# Fitting a nanobody to a folate-pathway kinase

How does a protein cover a largely greasy surface without stranding the polar groups scattered through it? That is the problem posed by this site on 2-amino-4-hydroxy-6-hydroxymethyldihydropteridine pyrophosphokinase from Burkholderiales, where helices and loops mix hydrocarbon side chains with exposed backbone. All the structures and outcomes here are computed predictions about the interface, not measurements.

The target: MSAAGAAAYIGIGANLGDARGNVQRAMLRLDKLKDTKLTGQSSLFRTAPVDADGDDYINAVARIETRLPPDQLLQELQALELEFGRERPYLNAPRTLDLDILLYGQQTILTDVLNVPHPRLTQRAFALIPLLQIDPFIAIPGMGAAHEFIPGIAAQAIQKL

The starting nanobody: DVQLQESGGGSVQAGGSLTLSCTASGLTSSINFFGWYRQAPGKERELIATIILEDITYYKDSVQGRFIITRDNTGDNTKSTVTLQMNRLKPEDTAVYYCNTIQIGRAGETWGQGTRVTVSS

Predicted structure:
Amino acid sequence: MSAAGAAAYIGIGANLGDARGNVQRAMLRLDKLKDTKLTGQSSLFRTAPVDADGDDYINAVARIETRLPPDQLLQELQALELEFGRERPYLNAPRTLDLDILLYGQQTILTDVLNVPHPRLTQRAFALIPLLQIDPFIAIPGMGAAHEFIPGIAAQAIQKL
Amino acid sequence: DVQLQESGGGSVQAGGSLTLSCTASGLTSSINFFGWYRQAPGKERELIATIILEDITYYKDSVQGRFIITRDNTGDNTKSTVTLQMNRLKPEDTAVYYCNTIQIGRAGETWGQGTRVTVSS
């Protein structure tokens, strides 16, 4: 039953090249997906790479309203990731864009290709903080209010841009 | 280390107003959450208003339109005052009110000692 549309939350990340520009462009491209409308945007956030050799990550969260079923939404996001990879013609460009479905309405989805709520949502400051910026009272299916998980990630370094 | 001091609680008749104040010191993070929680007798503590980052505010439905959270944006960056203006108070607002902060990039959260608000009919 997706005829009325569902609220979904998309994690957006990039760590190389024009990472800020890629996150911003990806955010806007979500409004162009089939049967989908962008309804909220977080600020951009910077985190240090886990490996000492990488560039900083730039992350954000989008809220969308979509009539795409979860598997079709995943396919559209994967196509968008690939498009961003092909649009980067400079030498040594690393992974350009990551798009994750963090939440899809109040559904729990456990398939070979899609786990929603995203299994690490409550463990990652770069996903949880921007999510709460958009919807500070949001509940995570099976886990309770998202804001209750902030103390557990408070030690993670993150900067708002 | 972060310390919080609440003040402004007291007794008031229904329909009245109170202003709670939370003075924070020892702040070190550019990303922080401040919240007002309340705990009524026999109830669990609940978040009722929050101000995140610098100025983004959210309210629980039960207080929306009656309560206003603000944060002082003057003074040095290690200190801040967060205020909860409570208007059109009702007997069901009777509770101990707690200020809370989480400083991202540092472990743990900090709670104030609480300030009691009693609203009589």

Numbering runs sequentially along each chain, not by an antibody scheme. Each mutant is made from, and compared with, the best design so far, called the parent.

## The binding loops CDR1, CDR2 and CDR3

The nanobody's Leu53 rests against target Gln133 and Lys160, while its Tyr58 hydrogen-bonds to the backbone of target Gln133 and lies on Pro136 and Phe137. Do histidine in place of Leu53 and leucine in place of Tyr58 compromise binding? Yes, predicted binding is compromised. The mutant has no reliable pose. Leucine cannot supply that hydrogen bond, but either edit could be responsible.

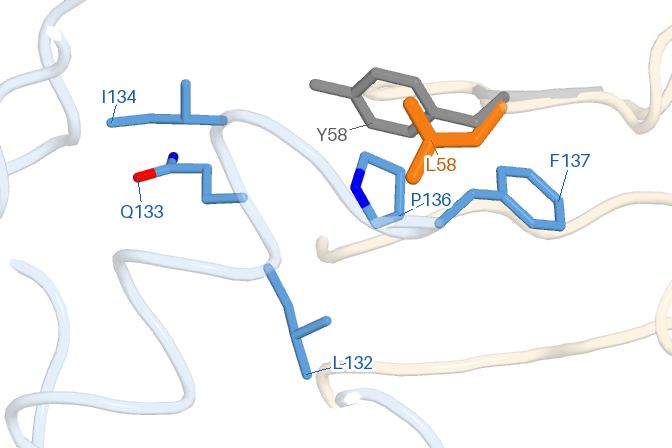
Leucine at 58, laid onto the parent's pose near target Gln133, Pro136 and Phe137, with the old side chain gray, the new orange and target residues blue. These views use one predicted model apiece and draw its polar contacts as dashes; some don't hold up in repeat predictions, and the text doesn't count them.

In CDR3, Ile102 contacts target Ile150 and Pro151, and Arg106 bonds backbone to backbone with target Ala154. Can a mutant with methionine in place of Ile102 and lysine in place of Arg106 out-bind the parent? No, it is predicted to fall far short. Its position on the target is uncertain. Lysine keeps the same backbone, so flexible methionine may be the poorer fit, though the edits are not separated.

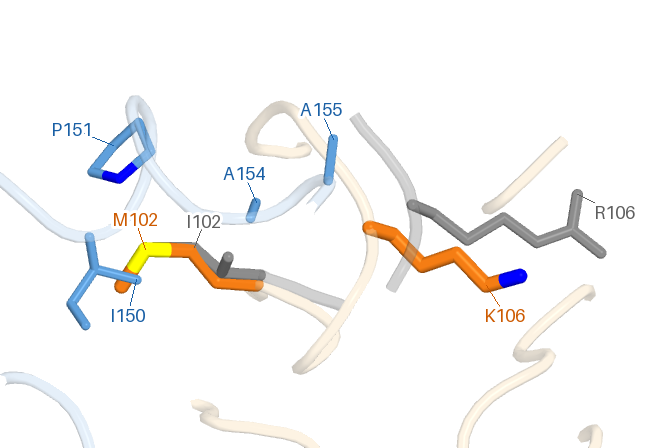
Methionine at 102 and lysine at 106, laid onto the parent's pose near target Ile150, Pro151 and Ala154.

Now take lysine in place of Phe33, which touches target Ile129, and serine in place of Tyr58, the partner of target Gln133, Pro136 and Phe137. Is this a better binder, a worse one, or equivalent? Far worse, by prediction. No convincing complex emerges, plausibly because two rings are lost and a charge faces hydrocarbon.

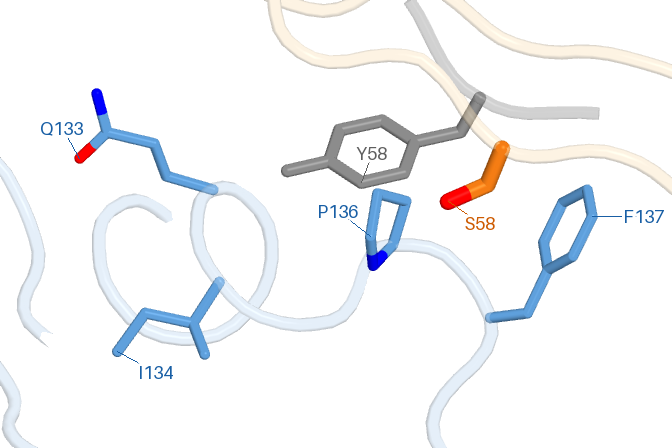
Serine at 58, with target Gln133, Pro136 and Phe137.

Does leucine in place of Phe33, alone, compromise binding by removing the ring beside target Ile129? Yes, modelled binding weakens. Leu33 meets target Ile150 instead, and the nanobody's Ile102 loses that contact. Its Glu54 gains a salt bridge to target Lys160, but this is not enough. Being hydrophobic apparently does not suffice at 33; shape seems to matter too.

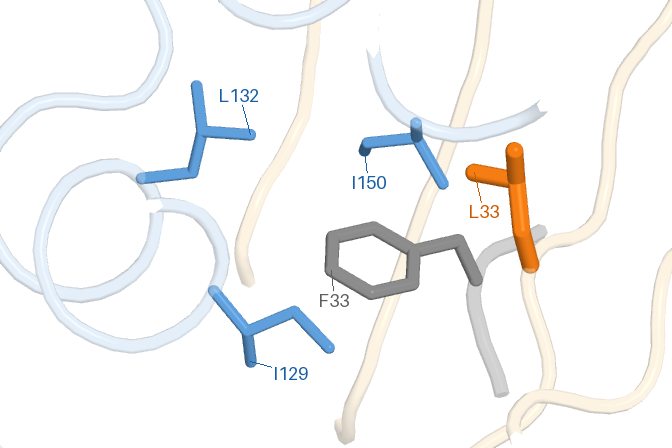
Leucine at 33, with target Ile129, Leu132 and Ile150.

Suppose both rings stay, with tyrosine in place of Phe33, beside target Ile129, and phenylalanine in place of Tyr58, which bonds to target Gln133. Can this mutant beat the parent? No, its predicted binding falls short. Tyr33 shifts to target Ile150, while Phe58 sits against target Leu132, Pro136 and His147 with no hydrogen bond. Moving a hydroxyl from one ring to the other seems to disturb the fit.

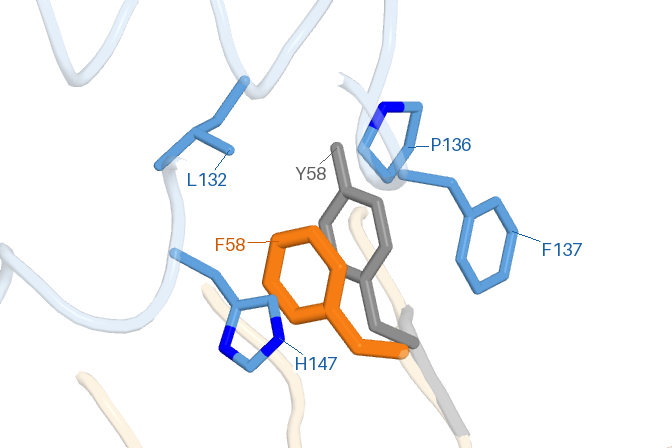
Phenylalanine at 58 near target Leu132, Pro136 and His147, with the parent laid onto the new pose.

Ile31 lies against target Phe45, Ile158, Gln159 and Lys160. How does leucine in place of Ile31 rate, together with histidine in place of Tyr58, the ring over target Pro136 and Phe137? It is a worse binder in the prediction. Both edits are chemically mild, and without a dependable pose the cause remains open.

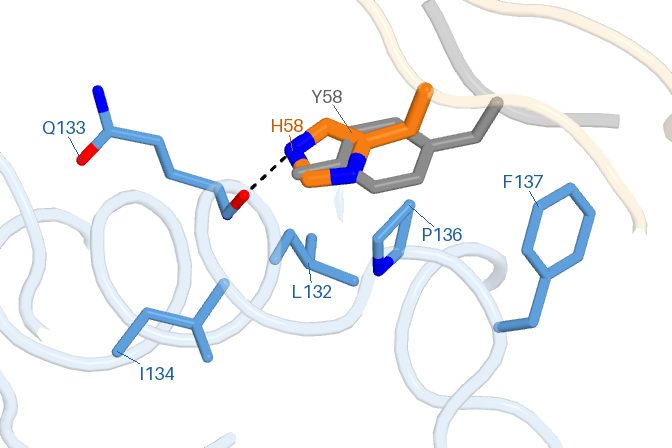
Histidine at 58, with target Gln133, Pro136 and Phe137.

Ile52 only grazes target Leu132 and Gln133. Is binding compromised by glutamine in place of Ile52, with asparagine in place of Tyr58, the partner of target Gln133? Yes, it is expected to weaken. Gln52 bonds to the backbone of target Leu132 and contacts Gln133. Asn58 still touches target Pro136 and Phe137 but makes no bond to Gln133. The new hydrogen bond may not repay the lost one.

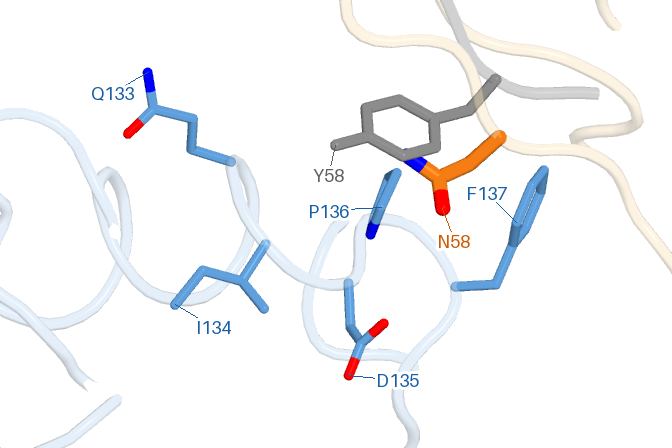
Asparagine at 58, with target Gln133, Pro136 and Phe137.

## CDR3 and its neighbors around target Ala154

Can arginine in place of Ile102, which covers target Ile150 and Pro151, and lysine in place of Gly108, which brushes target Ala154, improve on the parent? No, predicted binding falls far short. The mutant finds no trustworthy pose. Long, charged side chains probably suit this apolar stretch poorly.

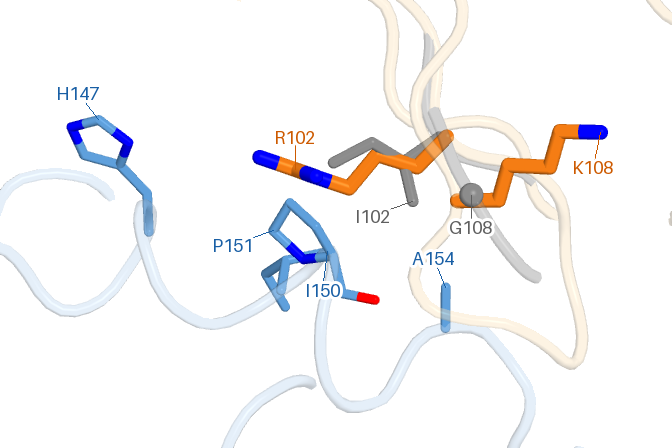
Arginine at 102 and lysine at 108, laid onto the parent's pose near target Ile150, Pro151 and Ala154.

Consider aspartate in place of Phe33, against target Ile129, with lysine in place of Arg106, whose backbone pairs with target Ala154. Better, worse or equivalent? Far worse, as computed. No clear pose results. Burying a carboxylate against hydrocarbon is costly, which makes aspartate the likelier cause, although lysine at 106 has not been tested alone.

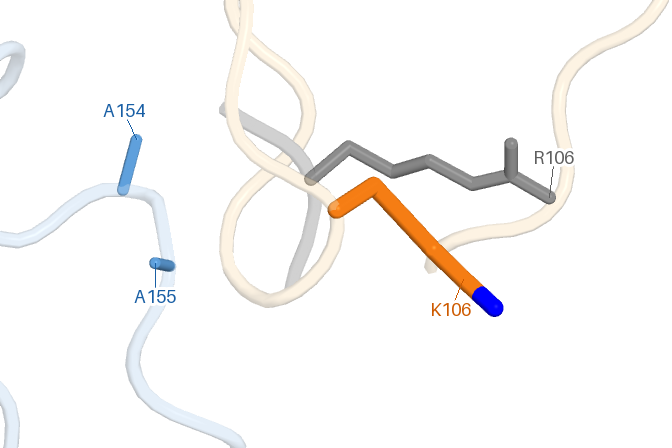
Lysine at 106, with target Ala154 and Ala155.

Ile56 leans on target Gln133, and Ala107 just reaches target Ala155. Do asparagine in place of Ile56 and glycine in place of Ala107 compromise binding? They don't; they greatly strengthen predicted binding, and this mutant becomes the parent. Asn56 hardly meets target Gln133, but Gly107 adds a backbone hydrogen bond to target Ala154. The nanobody's Phe33, Tyr37 and Ile52 also gain contacts with target Ile150, His147 and Leu132, respectively. Glycine's freedom may let the loop settle closer, though the credit belongs to the pair.

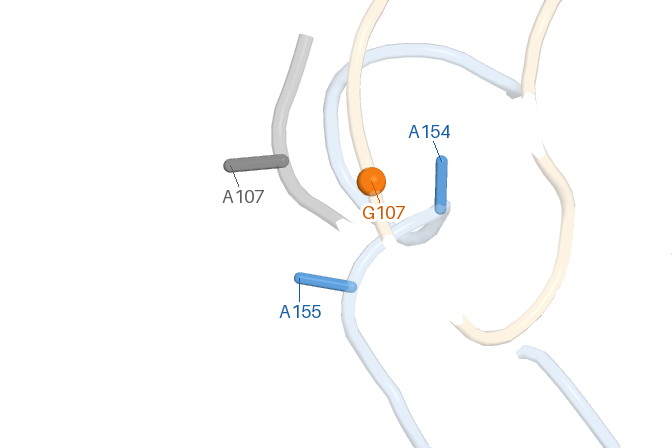
Glycine at 107, with target Ala154 and Ala155.

Gln103 makes only glancing contact with target Ala154. Can glutamate in place of Gln103 out-bind the new parent? No, it falls short in the model. Glu103 stays just as peripheral, but the backbone bond between the nanobody's Arg106 and target Ala154 disappears. The added charge may unsettle the loop indirectly.

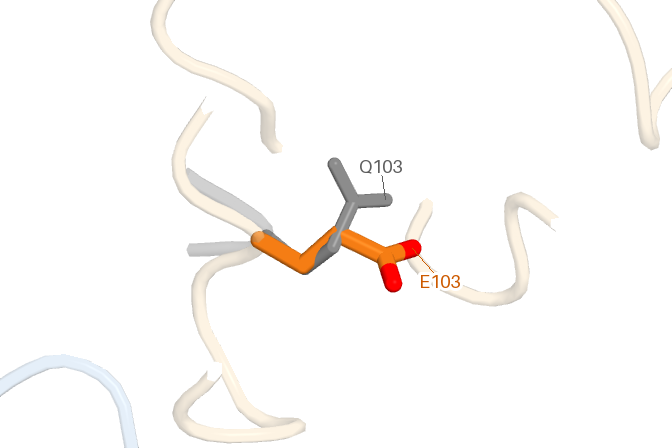
Glutamate at 103, with no target residue close enough to be drawn.

What of valine in place of Ile52, now touching target Leu132, with glutamine in place of Ile104, which touches target Ile129? This is a far worse predicted binder. No pose can be trusted. One hydrophobic side chain shrinks and another turns polar, and either could loosen the packing.

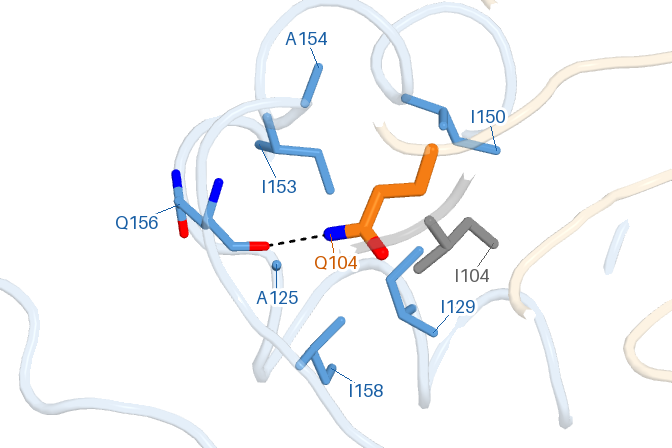
Glutamine at 104, with target Ile129, Ile150, Ala154 and Ile158.

Does valine in place of Arg106, whose backbone bonds to target Ala154, compromise binding? It doesn't; predicted binding strengthens, and the edit is carried forward. Val106 keeps the bond, so arginine's charge is evidently dispensable. A compact, branched side chain may steady the loop, but no new contact explains the gain.

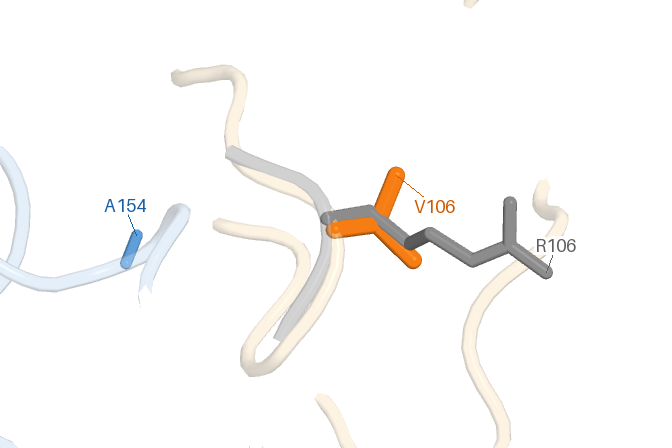
Valine at 106, with target Ala154.

## The target backbone at Gln133 and Ala154

Tyr58 still holds target Gln133, Pro136 and Phe137, and Gly107 bonds to target Ala154. Can histidine in place of Tyr58, with alanine in place of Gly107, outdo the parent? No, modelled binding falls far short. His58 preserves those contacts, whereas Ala107 touches target Ala155 and loses the bond to Ala154. This suggests that even a methyl group at 107 is costly, though histidine may contribute.

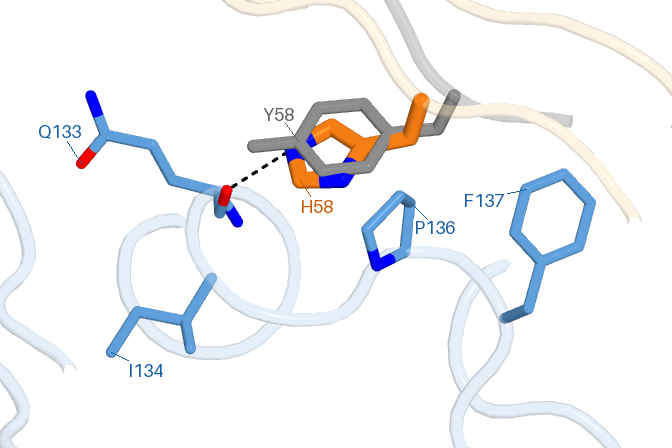
Histidine at 58, with target Gln133, Pro136 and Phe137.

Try phenylalanine in place of Tyr58 and aspartate in place of Gly107, the partners of target Gln133 and Ala154. Better, worse or equivalent? The prediction is far worse. Phe58 retains only target Pro136, and Asp107 merely skims target Ala155. Both positions lose their hydrogen bonds to the target's backbone, which probably accounts for the drop.

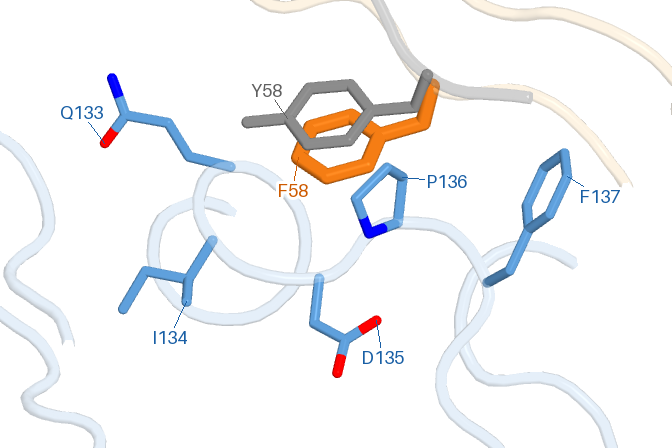
Phenylalanine at 58, with target Gln133, Pro136 and Phe137.

Leu53 now contacts target Phe45, Gln133 and Lys160. Is binding compromised by glycine in place of Leu53, with asparagine in place of Tyr58, which holds target Gln133, Pro136 and Phe137? It isn't; predicted binding strengthens, and both edits are kept. Gly53 makes no lasting contact, but Asn58 touches target Pro136, and both Asn56 and Asn58 bond to the backbone of target Gln133. Asn58 missed that bond when paired with Gln52 in the earlier parent, so its value seems to depend on its neighbors. Glycine may give CDR2 the freedom to approach.

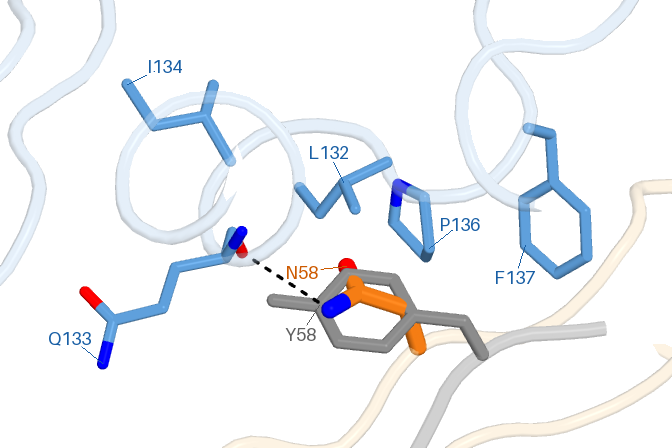
Asparagine at 58, with target Leu132, Gln133 and Pro136.

## The interface as a whole

That mutant is the best design overall, predicted to bind far better than the start and with a confident interface. It carries Gly53, Asn56, Asn58, Val106 and Gly107.

Its sequence: DVQLQESGGGSVQAGGSLTLSCTASGLTSSINFFGWYRQAPGKERELIATIIGEDNTNYKDSVQGRFIITRDNTGDNTKSTVTLQMNRLKPEDTAVYYCNTIQIGVGGETWGQGTRVTVSS

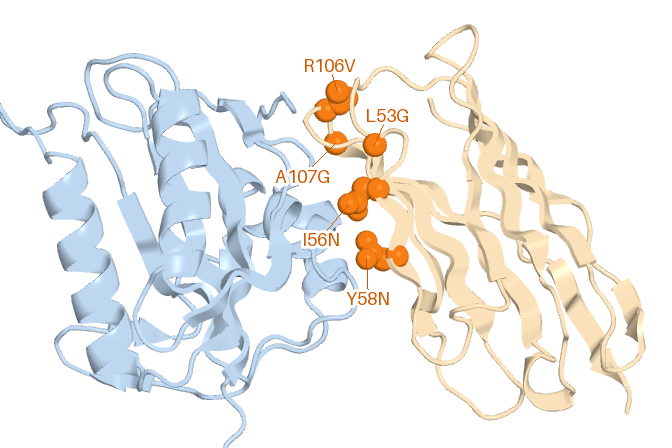
The final complex, with the target pale blue, the nanobody pale orange and the changed side chains as orange spheres.

So what does this target want? The predictions favor hydrophobic cover in the middle: the nanobody's Phe33 and Ile102 on target Ile150, Ile104 on target Ile129, and Ile52 on target Leu132. Around these, Ile31 meets target Phe45 and Lys160, while the framework's Tyr37 and Leu47 hold target His147.

They also favor hydrogen bonds to the target's exposed backbone. Target Ala154 pairs with the backbone of the nanobody's residues 105 to 107, best with valine at 106 and glycine at 107. Target Gln133 takes side-chain bonds, from Tyr58 or, better, from Asn56 and Asn58 alongside Gly53.

They disfavor replacing Phe33, putting charge at 102 or 103, making 104 polar, adding a side chain at 107, and leaving 58 unable to hydrogen-bond. Of these, only leucine at 33 and glutamate at 103 were tested alone, so the other warnings rest on paired edits.